Fitting a minibinder to a DUF5333 protein

The surface this binder covers is mostly helical, a stretch of hydrophobic side chains bordered by polar and charged ones, including several arginines. It belongs to a DUF5333 domain-containing protein from Pararhodobacter zhoushanensis. All the complexes here are modeled, so structures and binding outcomes alike are predictions rather than measurements.

The target sequence: MSIKHAAFGAVVAATLGIAAPVQATSQEEINATLQADPQIWRDLFSLAVADEIRKNCETIEARTLRATGFVLGLYNEARSRGYSRQEIRAFQTADSTETRMRAEVMAYFAEHGVREGAPDTYCALGLSEIAAGSQAGELLRAR

The starting minibinder, 93 residues long: PLSKVEQLLVAFLKKAEKKGLKDWLGFKELIALIFDIVEDFEDEEIESPEEIREVADKMADYVQKKIKKLSKDQKKEIKKLFKEAAEEVIKKN

Backbone model:
């Protein structure tokens, strides 16, 4: 169901020779807004950090139920702000979102001594996140 | 409060974790699975136990198609776990 895409389609109809589509917010503008949102972006960042740690450290595991609740909470927060399901999905999968997230996660890992191909460095960061009770740490558990 | 779809998903993931299936499902795959299921099933009106079982079966089919590199045994386990999740959700509602 694409109510906002239908409104975007109405924006397209307006741009076909009648009026500027000043009422529609483009997906690029939505993506930029959500990427700049301190809460939304920090939550996504925490998920990405936790995921990279557990993938590269065999002694740290995901807390699957907590992660599921965290993702559902994030989704519901975006919906409460008026974004459609399609808009949230498009934001999450957008090339600009993925590129920015990858860059920030890599920088974070580099700052904390994580080296690609060195599992012990991921484990060290994971244990530090768990001990600190960070958002990423709360998604993880040491085995 | 969680919707019936959300309850089914949580119950399934809890059971899958106890069966050791969680290690093949990364957070990226988990996020995609959650978003896809919520998007595809959230609008379904689910009231009766029969409807809960039908949605759980559809969710099992969806998961089997979306998660790569599942063995035949893992596919059977996923279906079994969604059936168990359905009965748990029915019991709670």
């Amino acid at each position: 169901m694409s109510i906002k895409h239908a409104a975007f389609g109405a924006v397209v109809a307006a741009t076909l020779g009648i009026a500027a589509p000043v009422q529609a917010t483009s997906q690029e503008e939505i993506n930029a807004t959500l990427q700049a949102d301190p809460q939304i972006w920090r939550d996504l960042f925490s998920l990405a950090v936790a995921d990279e740690i557990r993938k590269n450290c065999e002694t740290i595991e995901a807390r699957t139920l907590r992660a599921t609740g965290f993702v559902l909470g994030l989704y519901n927060e975006a919906r409460s702000r008026g974004y459609s399901r399609q808009e949230i999905r498009a934001f999450q999968t957008a090339d600009s979102t993925e590129t920015r997230m990858r860059a920030e996660v890599m920088a974070y890992f580099a700052e904390h001594g994580v080296r690609e191909g060195a599992p012990d460095t991921y484990c060290a960061l994971g244990l530090s996140e768990i001990a600190a009770g960070s958002q990423a740490g709360e998604l993880l558990r040491a085995r | 409060p969680l919707s019936k779809v959300e309850q089914l998903l949580v119950a399934f993931l809890k059971k899958a974790e106890k069966k050791g299936l969680k290690d093949w499902l990364g957070f990226k795959e988990l996020i995609a699975l959650i978003f896809d299921i919520v998007e595809d099933f959230e609008d379904e009106e689910i009231e009766s136990p029969e409807e809960i079982r039908e949605v759980a079966d559809k969710m099992a089919d969806y998961v089997q198609k979306k998660i790569k590199k599942l063995s035949k045994d893992q596919k059977k386990e996923i279906k079994k776990l969604f059936k168990e999740a359905a009965e748990e959700v029915i019991k709670k509602n």

The binder meets the target through its first two helices and nearby loops. Every substitution is made in the binder, and each variant is compared with the template, the best design so far.

Is binding diminished in the K22→N variant? No, it is predicted to be undiminished. The loop lysine pairs with target E61 but sits near the like charge of target R143. Asparagine gives up both and hydrogen bonds to the target's A62 backbone, perhaps an even trade.

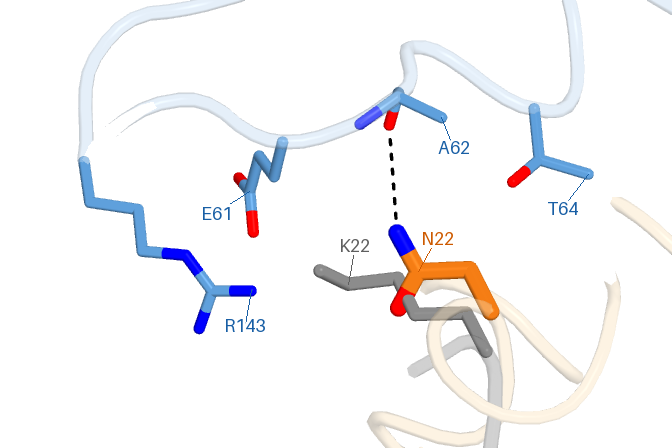
K22→N, with the old side chain in gray, the new in orange, and target E61, A62, T64 and R143 in blue. Throughout, dashed lines are the polar contacts of just the one model drawn; only those that persist from model to model count as bonds in the text.

Suppose V10→I is introduced: what happens to binding? Little change is predicted. On helix 1, valine only grazes target L65 and T68. The larger isoleucine reaches target L72, but that contact apparently adds little.

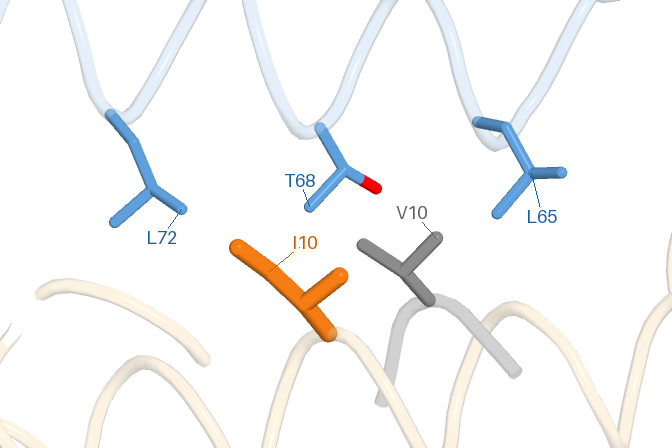
V10→I with target L65, T68 and L72.

After E42→D, does binding go down? No, it is predicted to stay level. The shorter loop side chain loses a hydrogen bond to target Y75 and a salt bridge to target R85, which suggests that neither is essential.

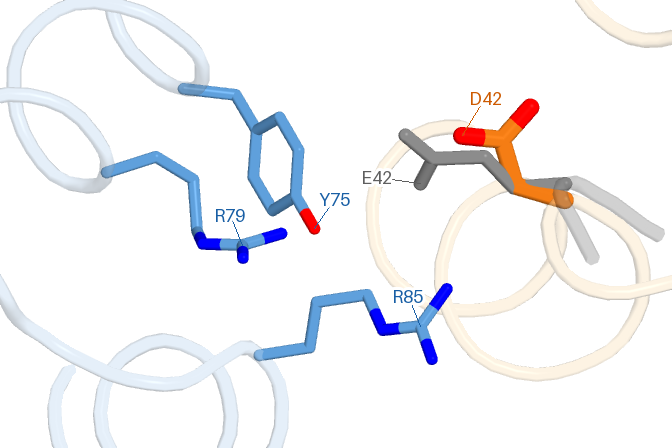
E42→D with target Y75, R79 and R85.

Is binding diminished with V10→F and F27→W together? Yes, predicted binding falls. On helix 2, F27 nestles among target A50, D51, A62, A67 and L139. Both replacements add bulk and may crowd the interface, but the variant cannot be placed reliably, and neither can be blamed alone.

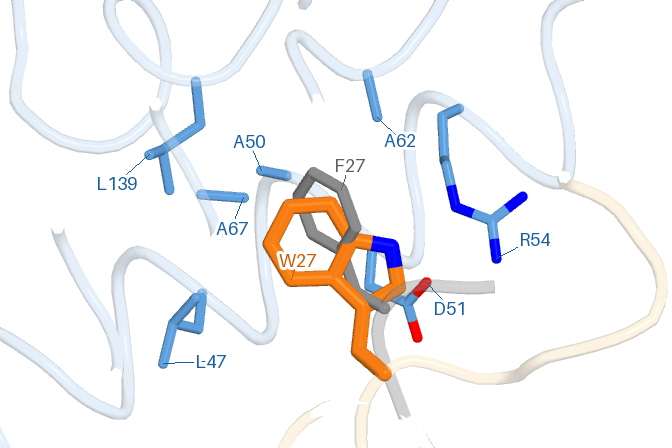
F27→W with target A50, D51, A62, A67 and L139.

What would L30→Y do to binding? Very little, by prediction. On helix 2, leucine makes only glancing contact, whereas tyrosine rests against target T64 and hydrogen bonds to target T68. Binder F27 loses part of its hold, possibly canceling the gain.

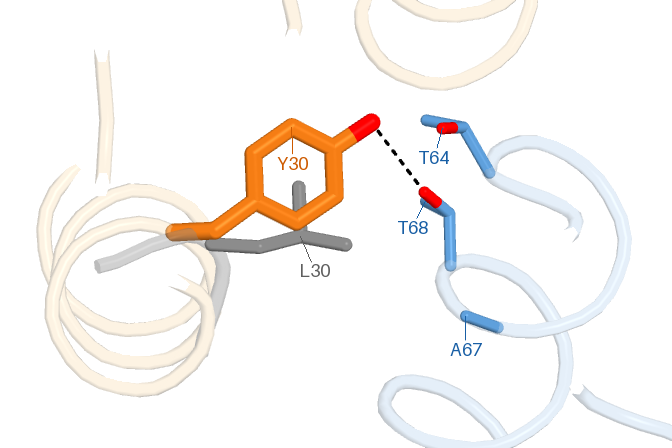
L30→Y with target T64, A67 and T68.

Does binding go down after F27→L and A32→D? No, predicted binding rises sharply, and this variant becomes the template. Leucine keeps a smaller footprint, on target A50 and D51. Farther along helix 2, where alanine just brushes target R89, aspartate hydrogen bonds to target Q92. Binder E6 also gains a hydrogen bond to target N76, while binder E42 loses its hydrogen bond to target Y75 and its salt bridge. The binder may be settling into a better fit, though the two substitutions' effects cannot be separated.

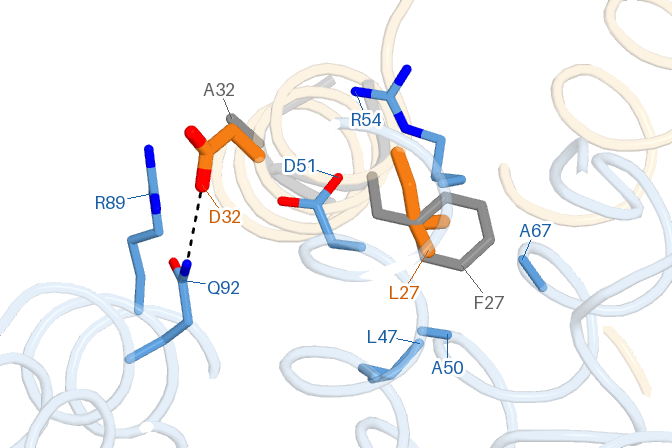
F27→L and A32→D with target A50, D51, R89 and Q92.

Do E39→D and E42→D diminish binding? No, the prediction is about the same. Shortening residue 39 on helix 2 keeps contact with target R89 but drops target R85 and Q86. D42 hydrogen bonds to target Y75 rather than leaning on it, and binder D43 loses its salt bridge to target R85.

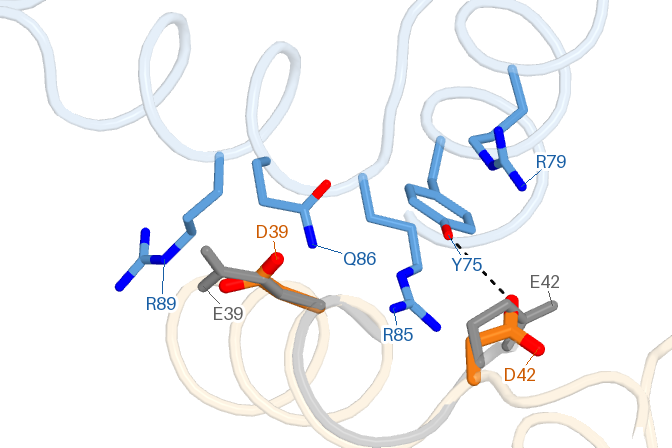
E39→D and E42→D with target Y75, R85, Q86 and R89.

Suppose E39→K is introduced: how does binding respond? It is predicted to improve greatly, making this the new template. Like glutamate, lysine lies against target Q86 and R89 and forms a backbone hydrogen bond with target R85. Those contacts do not explain why a positive charge succeeds beside arginines. The benefit may lie elsewhere, as binder L27, I31 and F35 gain packing against target A62, V71 and L74, respectively.

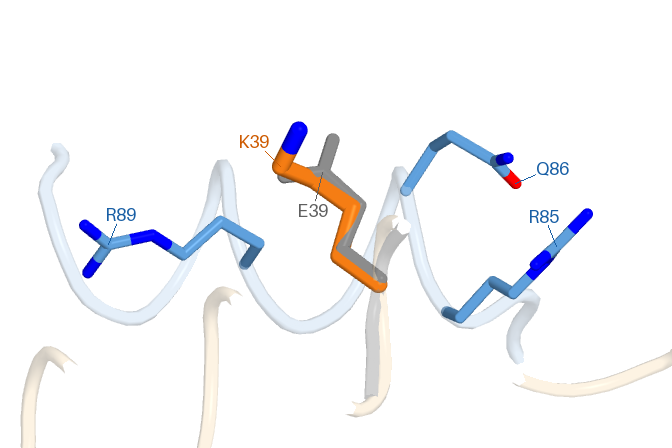
E39→K with target R85, Q86 and R89.

After E6→D, does binding go down? Yes, predicted binding drops steeply. This helix 1 residue still touches target L72 but loses its hydrogen bond to target N76. The charge is unchanged, so glutamate's extra reach is probably what matters.

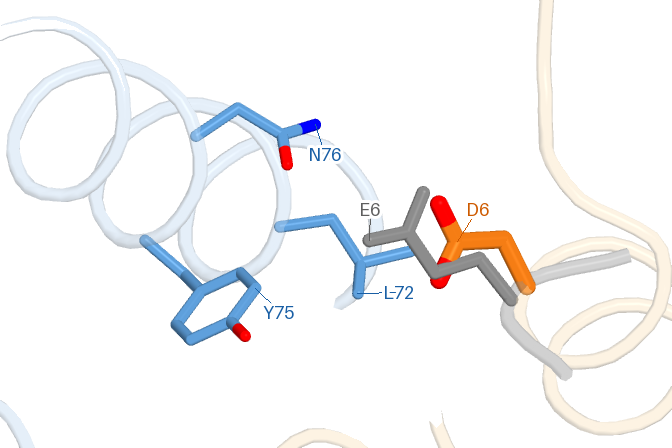
E6→D with target L72, Y75 and N76.

Is binding diminished with F35→A and E42→G? Yes, a large loss is predicted. F35, on helix 2, fills a pocket lined by target V71, L74, Y75, I88 and Q92, whereas alanine meets only target R89. Glycine drops the loop's contact with target Y75, and binder D32 and K39 lose hydrogen bonds. The emptied pocket is a likely cause, though this pair does not isolate it.

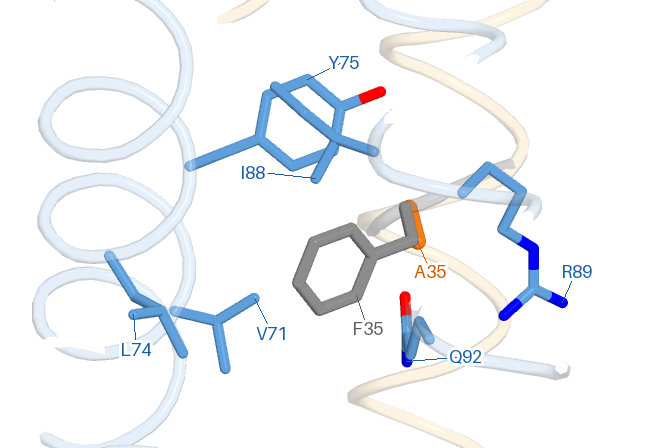
F35→A with target V71, L74, Y75, I88 and Q92.

What would happen to binding with E17→K? The prediction hardly moves. Either side chain on helix 1 lies against target L65, and lysine's nearness to the positive target R141 seems to cost little.

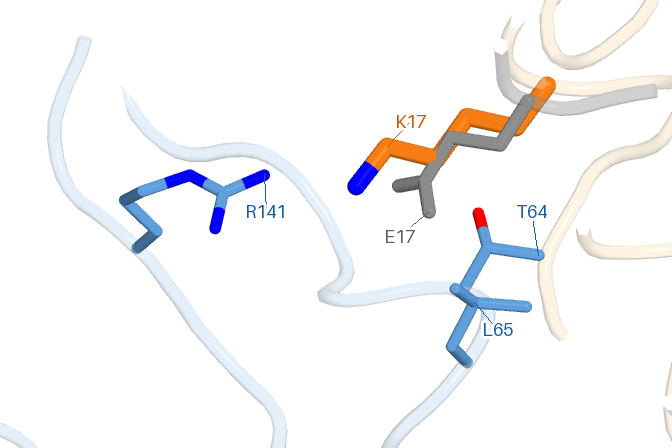
E17→K with target T64, L65 and R141.

Does binding go down after L13→K and K39→Y? Yes, it is predicted to fall a long way. On helix 1, lysine trades leucine's packing against target T68 for contact and a hydrogen bond with target T64, bringing its charge near target R141. Tyrosine rests on target R85 and Q86 but leaves R89, and binder E6 loses its bond to target N76. Either substitution could be responsible.

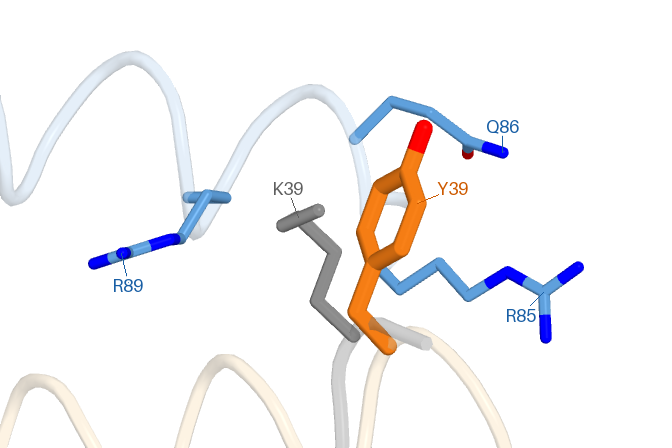
K39→Y with target R85, Q86 and R89.

Do F35→Y and D36→R diminish binding? Yes, severely in the prediction, which yields no trustworthy arrangement of the complex. Tyrosine may push a hydroxyl into a largely hydrophobic pocket, while arginine replaces the acid that pairs with target R89 and could repel it. Both explanations rest on chemistry alone.

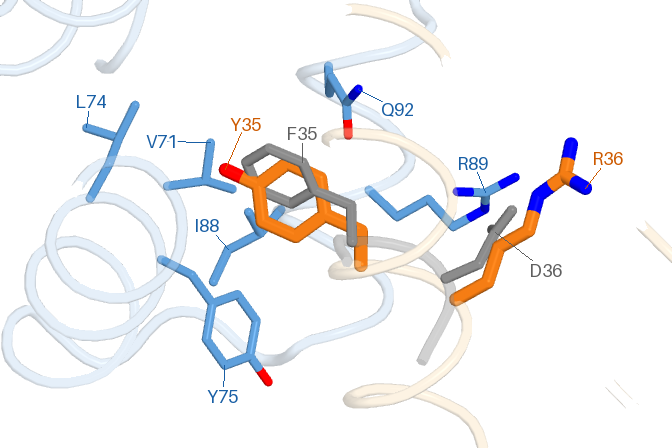
F35→Y and D36→R with target V71, L74, Y75, I88 and R89.

Suppose K39→L is introduced: what becomes of binding? It is expected to weaken greatly. Leucine lies against target R85, Q86 and R89 but lacks the backbone hydrogen bond, and binder L27, L30 and F35 each lose some packing. Lysine's advantage therefore seems to go beyond simply removing an acid.

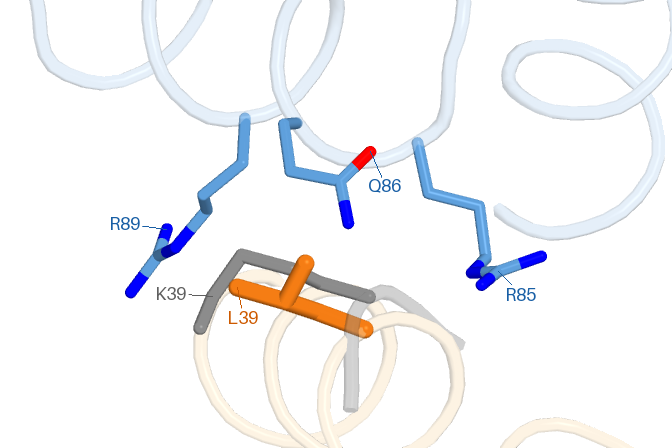
K39→L with target R85, Q86 and R89.

After L13→F, does binding go down? No, predicted binding goes up, and this variant becomes the template. Leucine contacts target T68, while the broader ring spans T64 too, plausibly suiting the threonines' methyl groups. Binder D23 gains a salt bridge to target R143, L27 a backbone hydrogen bond with target D51, and L30 contact with target A67, although binder I31 leaves target V71.

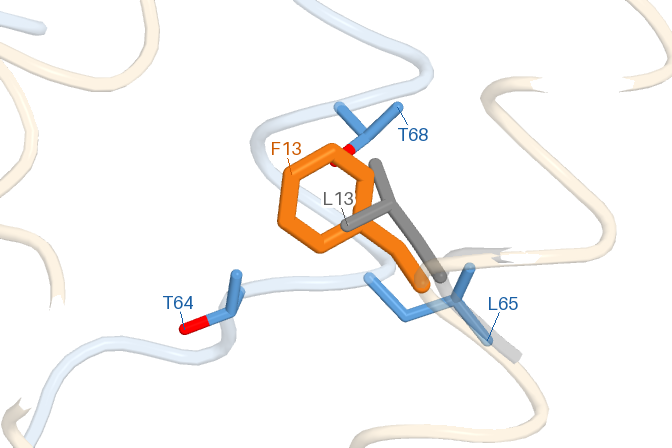
L13→F with target T64, L65 and T68.

Is binding diminished in the F35→N variant? Yes, it is predicted to be weaker. The small, polar asparagine only skims the pocket that phenylalanine fills. Made alone, this substitution is the most direct evidence that the ring matters.

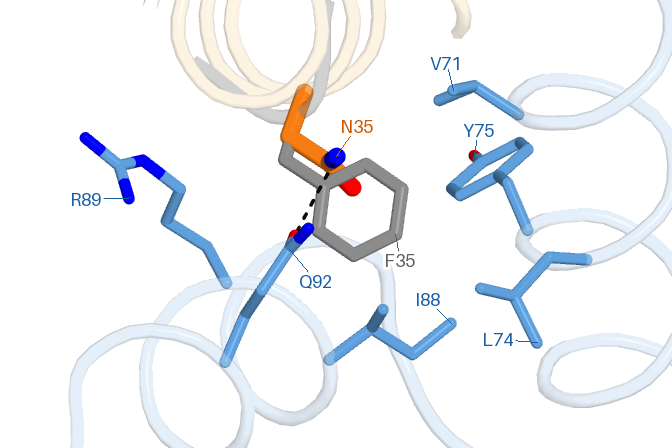
F35→N with target V71, L74, Y75, I88 and Q92.

The best design overall carries L13→F, F27→L, A32→D and E39→K. It is predicted to bind far better than the starting design, and its interface is modeled with confidence.

Its sequence: PLSKVEQLLVAFFKKAEKKGLKDWLGLKELIDLIFDIVKDFEDEEIESPEEIREVADKMADYVQKKIKKLSKDQKKEIKKLFKEAAEEVIKKN

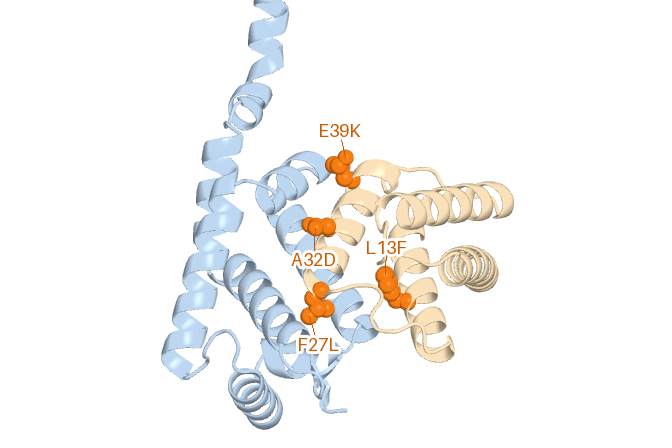
The final complex, with the target in pale blue, the binder in pale orange and the substituted side chains as orange spheres.

The predictions favor a hydrophobic stripe along binder helix 2, formed by L27, L30, I31, I34, F35 and V38, with phenylalanine at 35 filling the pocket beside target Y75. On helix 1, they favor phenylalanine at 13 across target T64 and T68, and a glutamate at 6 long enough to reach target N76. At the rim, the best design places acids at 32 and 36 by target R89, and lysine at 39 outperforms both glutamate and leucine. Leucine at 27 and aspartate at 32 are supported only as a pair.

The same predictions argue against shortening binder E6 or putting a small or polar residue at 35. Extra bulk at 10 and 27 in the form of large rings, positive charge at 13 or 36, and tyrosine at 35 or 39 also deserve caution, though each appears only alongside another substitution. Binder positions 17, 22, 30 and 42 tolerate the single substitutions tried, so gaining or losing a contact does not always change predicted binding.